Let's begin with the surface this binder covers: a largely hydrophobic patch where a helix lies beside several strands, with charged residues around the rim. It belongs to a UDP-glucose/GDP-mannose dehydrogenase C-terminal domain-containing protein.

Here is the target: MNEYQKKRFVRKIISTLFNTITNKRIAVLGFAFKKDTGDTRESAAITLIKDFIQENAQVAIYDPKVEHEQIYMDLSEPGVVDNRKQLDKQITICSDAYEAAKGADAVVIVTEWDEFKSDVLDYKKIYENMNKPAFLFDGRLLVDAAQLREIGFKVHIIGKNELAGTA

And here is our starting minibinder, 78 residues with two helices: NPPPPTEADLMDAFFSLLSVLFQIERVLDEMEREGETRERRERLRELLREFDRLYREHRRIKREVRRQQREEARRRGQ

Here is the predicted structure of the unmutated complex.
């Protein structure tokens, strides 16, 4: 099995596992491929949002630099979210992180914008306006997990095994 | 006795799997760009073992949560 087929196989397993987030509201922070470029190639955000939509989640999206219309157009491309009514029903494109996180069950950070750092974004305010228990996934090692856990988040950081515990 | 698993535990298990999958994707990308090495193959095997463990835990939690949901619906007459 070549490396391309291994990546497709892993992604297919993920999609068959995801019947967990049905009817949840997920705030996705970031949409750009990376913070300092206009590179639009195969953003992880697009793939992740597509999977969330397929699992019947509500998705609120905020990126500081990508225009709302561009986000919508990217998600409307053939092979992403083909059903226009579904996209309109399940997606909300927001103007800041606080709007995106309001009423959310989980926050998922996918782009390492400085604006999302623990000492810039008011995570206590975000937590207060989320449904509880409030989950946070940091895909970019951007946040101070201990600080966020003290606030009350159930924090997941890429590269950390929650079942084994971390110092 | 530990309390039975909840929807929150199921969400927790989901994000744990997502973390390992992001790590697998990164290793596979490294292999595609820079080739396979002993260290990369060993790391991939470790991640796949961890994925299998978390996948089994996720299935167990999901089964229990869905069982509880059916029991609750029965008590309500739904």
């Amino acid at each position: 099995m070549n490396e391309y087929q291994k990546k497709r196989f892993v992604r297919k397993i993920i999609s068959t596992l995801f019947n967990t987030i049905t009817n949840k509201r997920i705030a996705v922070l970031g949409f750009a491929f990376k913070k300092d470029t206009g590179d639009t190639r195969e953003s992880a955000a697009i793939t992740l949002i597509k999977d969330f939509i397929q699992e019947n989640a509500q998705v609120a999206i905020y990126d500081p630099k990508v225009e709302h219309e561009q986000i919508y157009m990217d998600l409307s491309e053939p092979g992403v979210v083909d059903n226009r009514k579904q996209l309109d029903k399940q997606i909300t494109i927001c103007s800041d992180a606080y709007e995106a996180a309001k009423g959310a069950d989980a926050v998922v950070i996918v782009t390492e914008w400085d604006e999302f750092k623990s000492d810039v974004l008011d995570y206590k305010k975000i937590y207060e306006n989320m449904n509880k228990p409030a989950f946070l996934f940091d895909g970019r090692l951007l946040v101070d997990a201990a600080q966020l856990r003290e606030i009350g988040f159930k924090v997941h950081i890429i590269g950390k095994n929650e079942l084994a515990g971390t110092a | 006795n530990p309390p039975p698993p909840t929807e929150a535990d199921l969400m927790d298990a989901f994000f744990s799997l997502l973390s390992v999958l992001f790590q697998i994707e990164r290793v596979l990308d490294e292999m595609e760009r820079e080739g396979e090495t002993r260290e990369r193959r060993e790391r991939l095997r470790e991640l796949l073992r961890e994925f299998d463990r978390l996948y089994r835990e996720h299935r167990r939690i999901k089964r229990e949560v869905r069982r509880q949901q059916r029991e609750e619906a029965r008590r309500r007459g739904q």

Every structure here is computed, and each mutation's effect is deduced from a predicted interface rather than measured. Each variant is built on the best design so far, which I'll call the reference, and compared with it.

## Variant 1: F15V/F22Y

We start in the binder's first helix. F15 rests on target A106, V108, F135, F137 and H156, and F22 on target F137 and I158. The variant scores below the reference, and the binder can't be placed reliably. Valine may underfill the site, or the new hydroxyl may fit poorly; we can't separate the two.

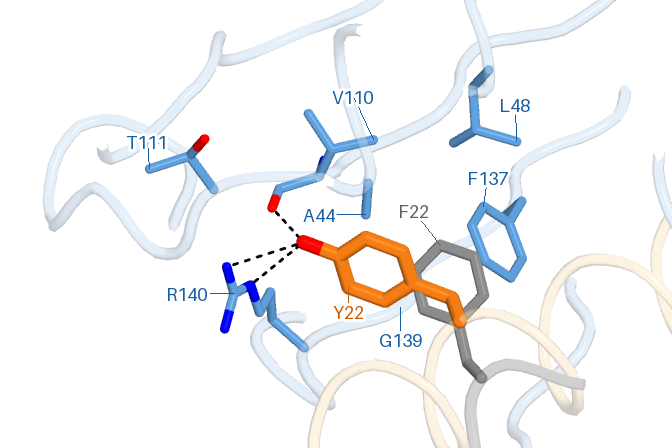
F22Y near target L48, F137 and G139, with the old side chain gray, the new one orange and target residues blue. Each close-up shows one of several predicted models, with close polar atoms joined by dashes; the text counts only contacts that most of the models share.

## Variant 2: F51L

In the second helix, F51 touches target I13 and L17. With leucine, predicted binding is about the same, so the reference stays. L51 keeps only target I13, while binder K62 picks up target N19. The ring seems dispensable here.

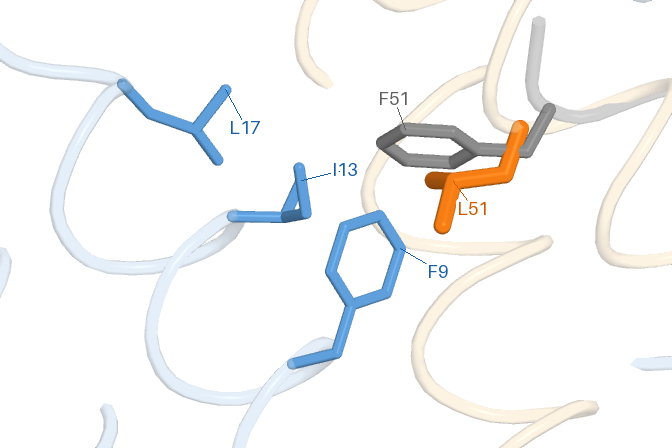
F51L beside target F9, I13 and L17.

## Variant 3: E50P/L54R/R66E

Along that same helix, E50 grazes target N161, L54 lies against target L163, and R66 hydrogen-bonds to the backbone of target N19. This scores roughly level with the reference and isn't kept. Its placement is uncertain, so contacts can't tell us why even a helix-breaking proline makes so little difference.

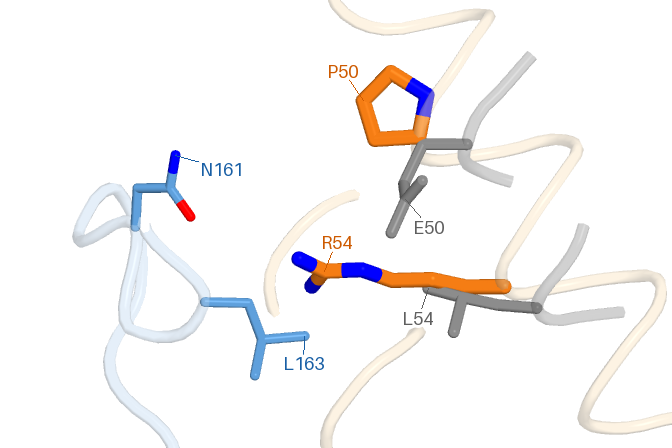
E50P/L54R with target N161 and L163.

## Variant 4: F14I

Back in the first helix, F14 nestles among target F18, T20 and I21. Predicted binding is weaker with isoleucine, and no dependable pose emerges. A shorter, branched side chain probably can't cover what the flat ring does.

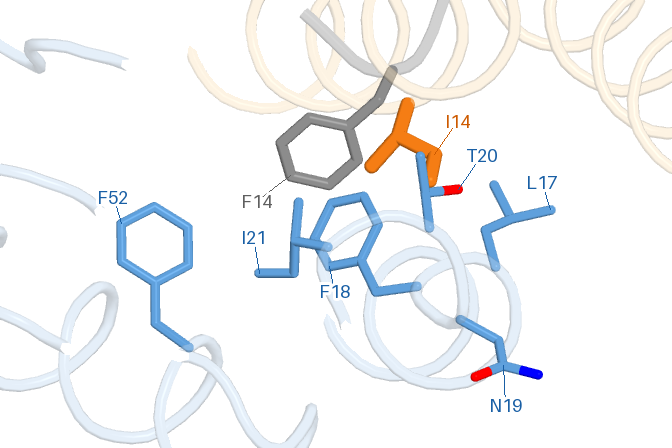
F14I, overlaid on the earlier pose, near target F18, T20 and I21.

## Variant 5: D12H

Nearby, D12 leans on target F135 and hydrogen-bonds to target H156. Histidine scores below the reference. We have no trustworthy new contacts, but the small carboxylate may partner the target's histidine better than a second imidazole can.

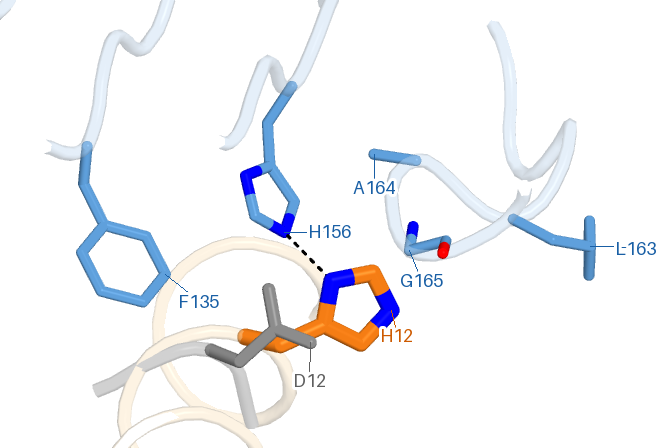
D12H next to target F135 and H156.

## Variant 6: F14V/M31Q/R53Y

Again we replace the ring touching target F18, T20 and I21, along with M31, which brushes target E3, and R53, which meets target L163. Predicted binding weakens, and the pose is unresolved. Variant 4 makes the loss of F14 a suspect, though the other mutations could contribute.

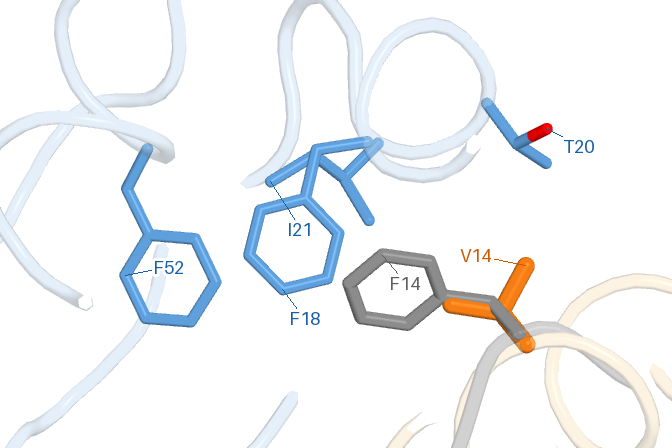
F14V among target F18, T20, I21 and F52.

## Variant 7: S19T

S19, in the first helix, hydrogen-bonds to the backbone of target I157. Threonine scores above the reference, and we carry it forward. T19 sits against target F137 and H156, and binder Q23 gains a hydrogen bond to the backbone of target G159. The extra methyl likely gives a snugger fit against those rings.

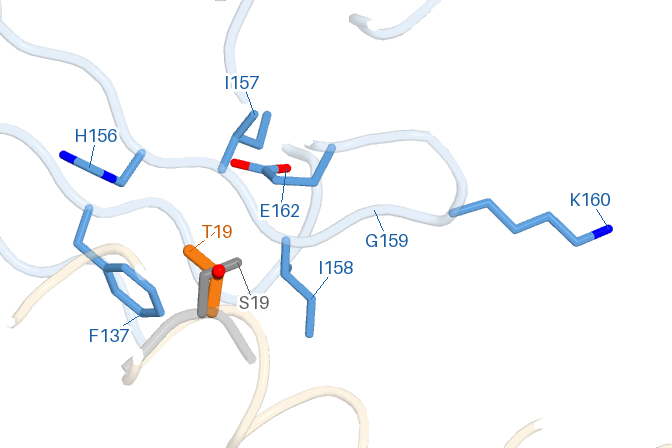
S19T with target F137, H156 and I157.

## Variant 8: L10P/E36D

L10 touches target T20, while E36, in the binder's connecting loop, lies near the like-charged target E3. The pair scores below the reference, with no convincing placement. Proline may disturb the first helix, and aspartate keeps the negative charge, but neither is tested alone.

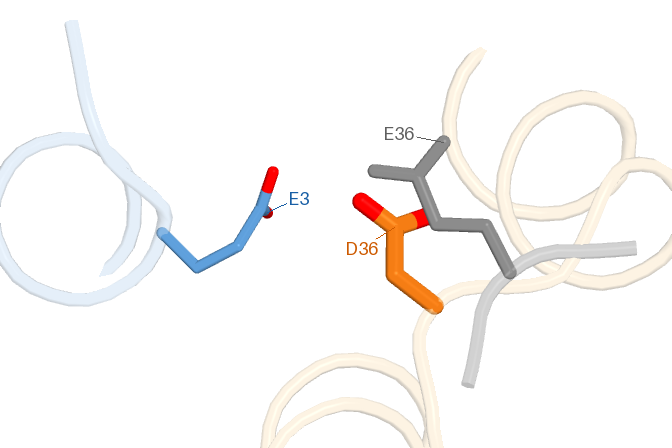
E36D and target E3.

## Variant 9: Y55F

Y55, in the second helix, contacts target L17. Removing its hydroxyl leaves predicted binding essentially unchanged, and the reference stands. F55 now meets target T16. Among other shifts, binder F14 trades target F18 for target L17 and F52, and binder E25 loses its salt bridge to target R11. Gains and losses may cancel.

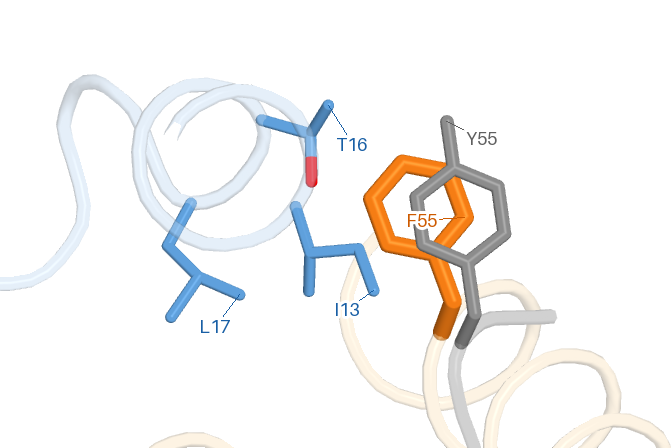
Y55F beside target I13, T16 and L17.

## Variant 10: F15Y

Now we add a hydroxyl to the ring seated on target A106, V108, F135, F137 and H156. Predicted binding is far weaker, and the binder finds no reliable position. This hydrophobic site probably offers the hydroxyl neither room nor a good hydrogen-bond partner.

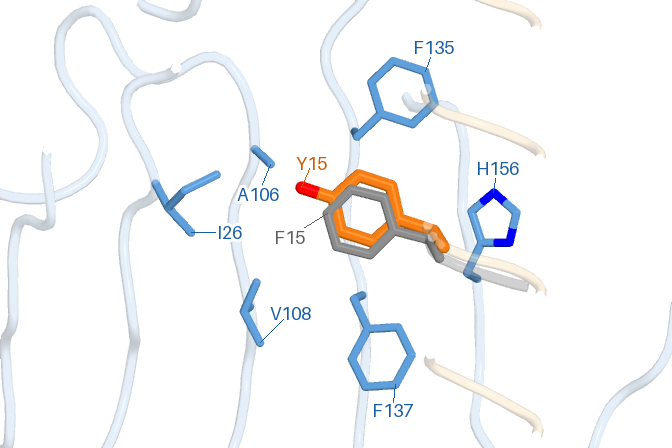
F15Y among target A106, V108, F135 and F137.

## Variant 11: L21Y

L21 faces the target's helix at V10 and I14. Tyrosine scores about even with the reference, so leucine stays. Y21 keeps both contacts and adds target R11, but binder Q23 loses its hydrogen bond. There seems to be room for a ring, without a net benefit here.

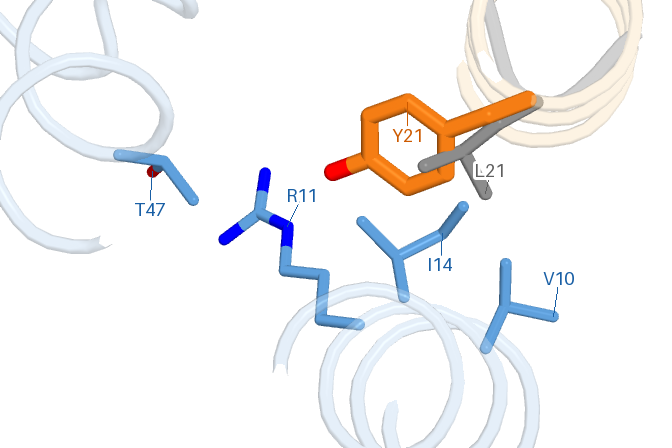
L21Y facing target V10, R11 and I14.

## Variant 12: L10Q/Q23V

L10 rests on target T20; Q23 touches target I158 and bonds to the backbone of target G159. Together these mutations weaken predicted binding. Q10 and V23 only skim target T20 and I158, respectively, and binder T19 loses target F137 and H156. Either mutation could be loosening the first helix's fit.

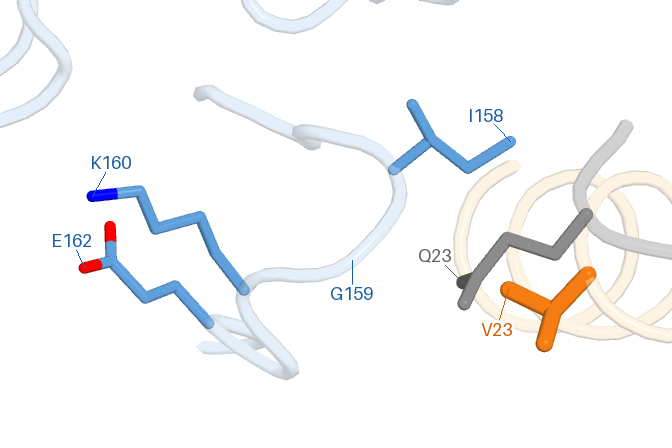
Q23V near target I158 and G159.

## Variant 13: D12Q

We return to the aspartate that meets target F135 and H156. Glutamine scores far below the reference, leaving the pose in doubt. Like histidine, it is larger and lacks the negative charge, suggesting that aspartate's charge, short reach or both matter.

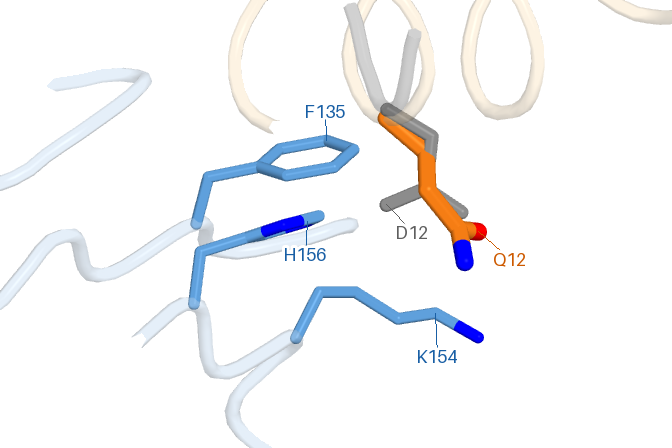
D12Q with target F135, K154 and H156.

## Variant 14: L28F/Y55F/K62D

L28 lies against target E3 and K7, Y55 touches target L17, and K62 just brushes target L17, N19 and T20. Predicted binding is stronger, and all three mutations join the reference. F28 adds target K6, F55 adds target I13, and D62 makes no lasting contact. The rings may cover more nonpolar surface, including the lysine stems. Y55F alone was neutral, so the gain probably involves at least one of the others.

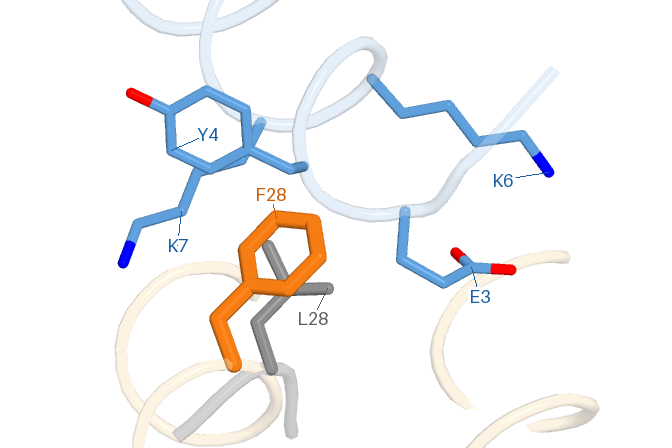
L28F alongside target E3, K6 and K7.

## Variant 15: E7V/F15I

E7 forms a salt bridge with target K24, and F15 occupies its site on the target's strands. This variant scores far below the reference and yields no credible pose. Losing the bridge may hurt, and isoleucine may be the wrong shape for the site. Every variant replacing F15 has fallen behind.

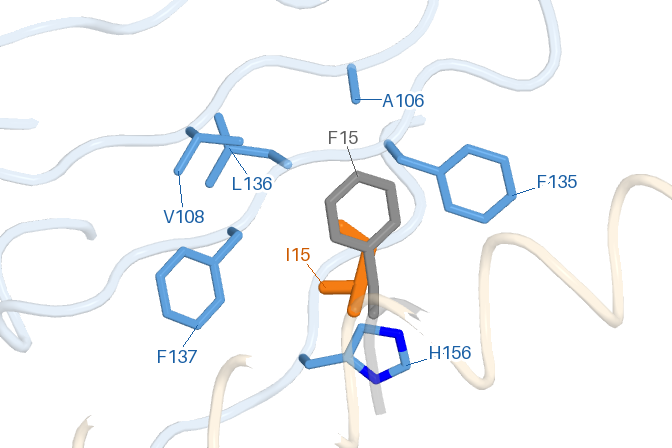
F15I among target V108, F135, F137 and H156.

## Variant 16: L17A

The binder's L17 touches the target's own L17. Trimmed to alanine, it scores above the reference and is kept. A17 holds that contact, while binder L18 reaches target F18 and binder F51 reaches target L17. Less bulk may let the neighbours settle closer.

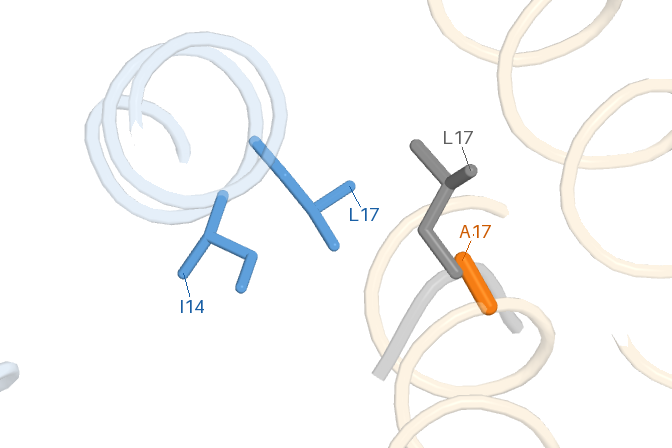
L17A opposite target I14 and L17.

## Variant 17: L21Y/D52I

In the reference, L21 touches target I14, and D52, in the second helix, has no consistent partner. Predicted binding strengthens, and we keep both mutations. The binder shifts: Y21 spans target V10, R11 and I14, I52 meets target F9, and A17 leaves target L17. The new hydrophobic contact at 52 plausibly helps, but L21Y was neutral on an older reference, so we can't assign the credit.

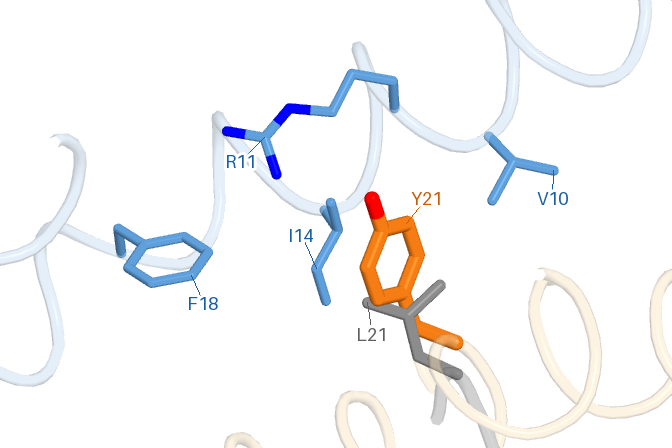
L21Y with target V10, R11, I14 and F18.

That last variant is the best overall. It carries L17A/S19T/L21Y/L28F/D52I/Y55F/K62D, scores far above the start, and has a confidently predicted interface.

Its sequence is: NPPPPTEADLMDAFFSALTVYFQIERVFDEMEREGETRERRERLRELLREFIRLFREHRRIDREVRRQQREEARRRGQ

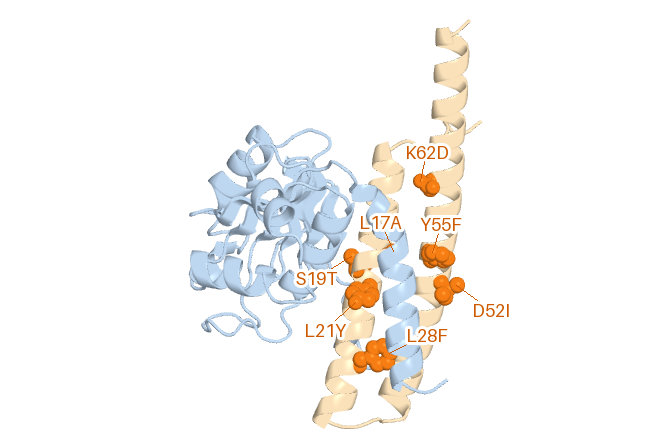
The final complex, with the target pale blue, the binder pale orange and side chains changed from the start as orange spheres.

So what does this target want? The predictions favor a first helix with phenylalanine at 15 on the target's strands, another at 14 beside target F18 and I21, and aspartate at 12, which in the final model pairs with target H156 and K154. Binder L18 and F22 extend that hydrophobic face. Among these large residues, small ones do well: threonine at 19 and alanine at 17.

Along the target's helix, the best design has rings at 21, 28 and 55 and isoleucine at 52, though these appear in improved variants only with other mutations.

The predictions argue against a hydroxyl on the ring at 15, isoleucine at 14, and histidine or glutamine at 12. Less certainly, since the mutations came in pairs, they also discourage branched aliphatic residues at 15 and replacing L10 with proline or glutamine.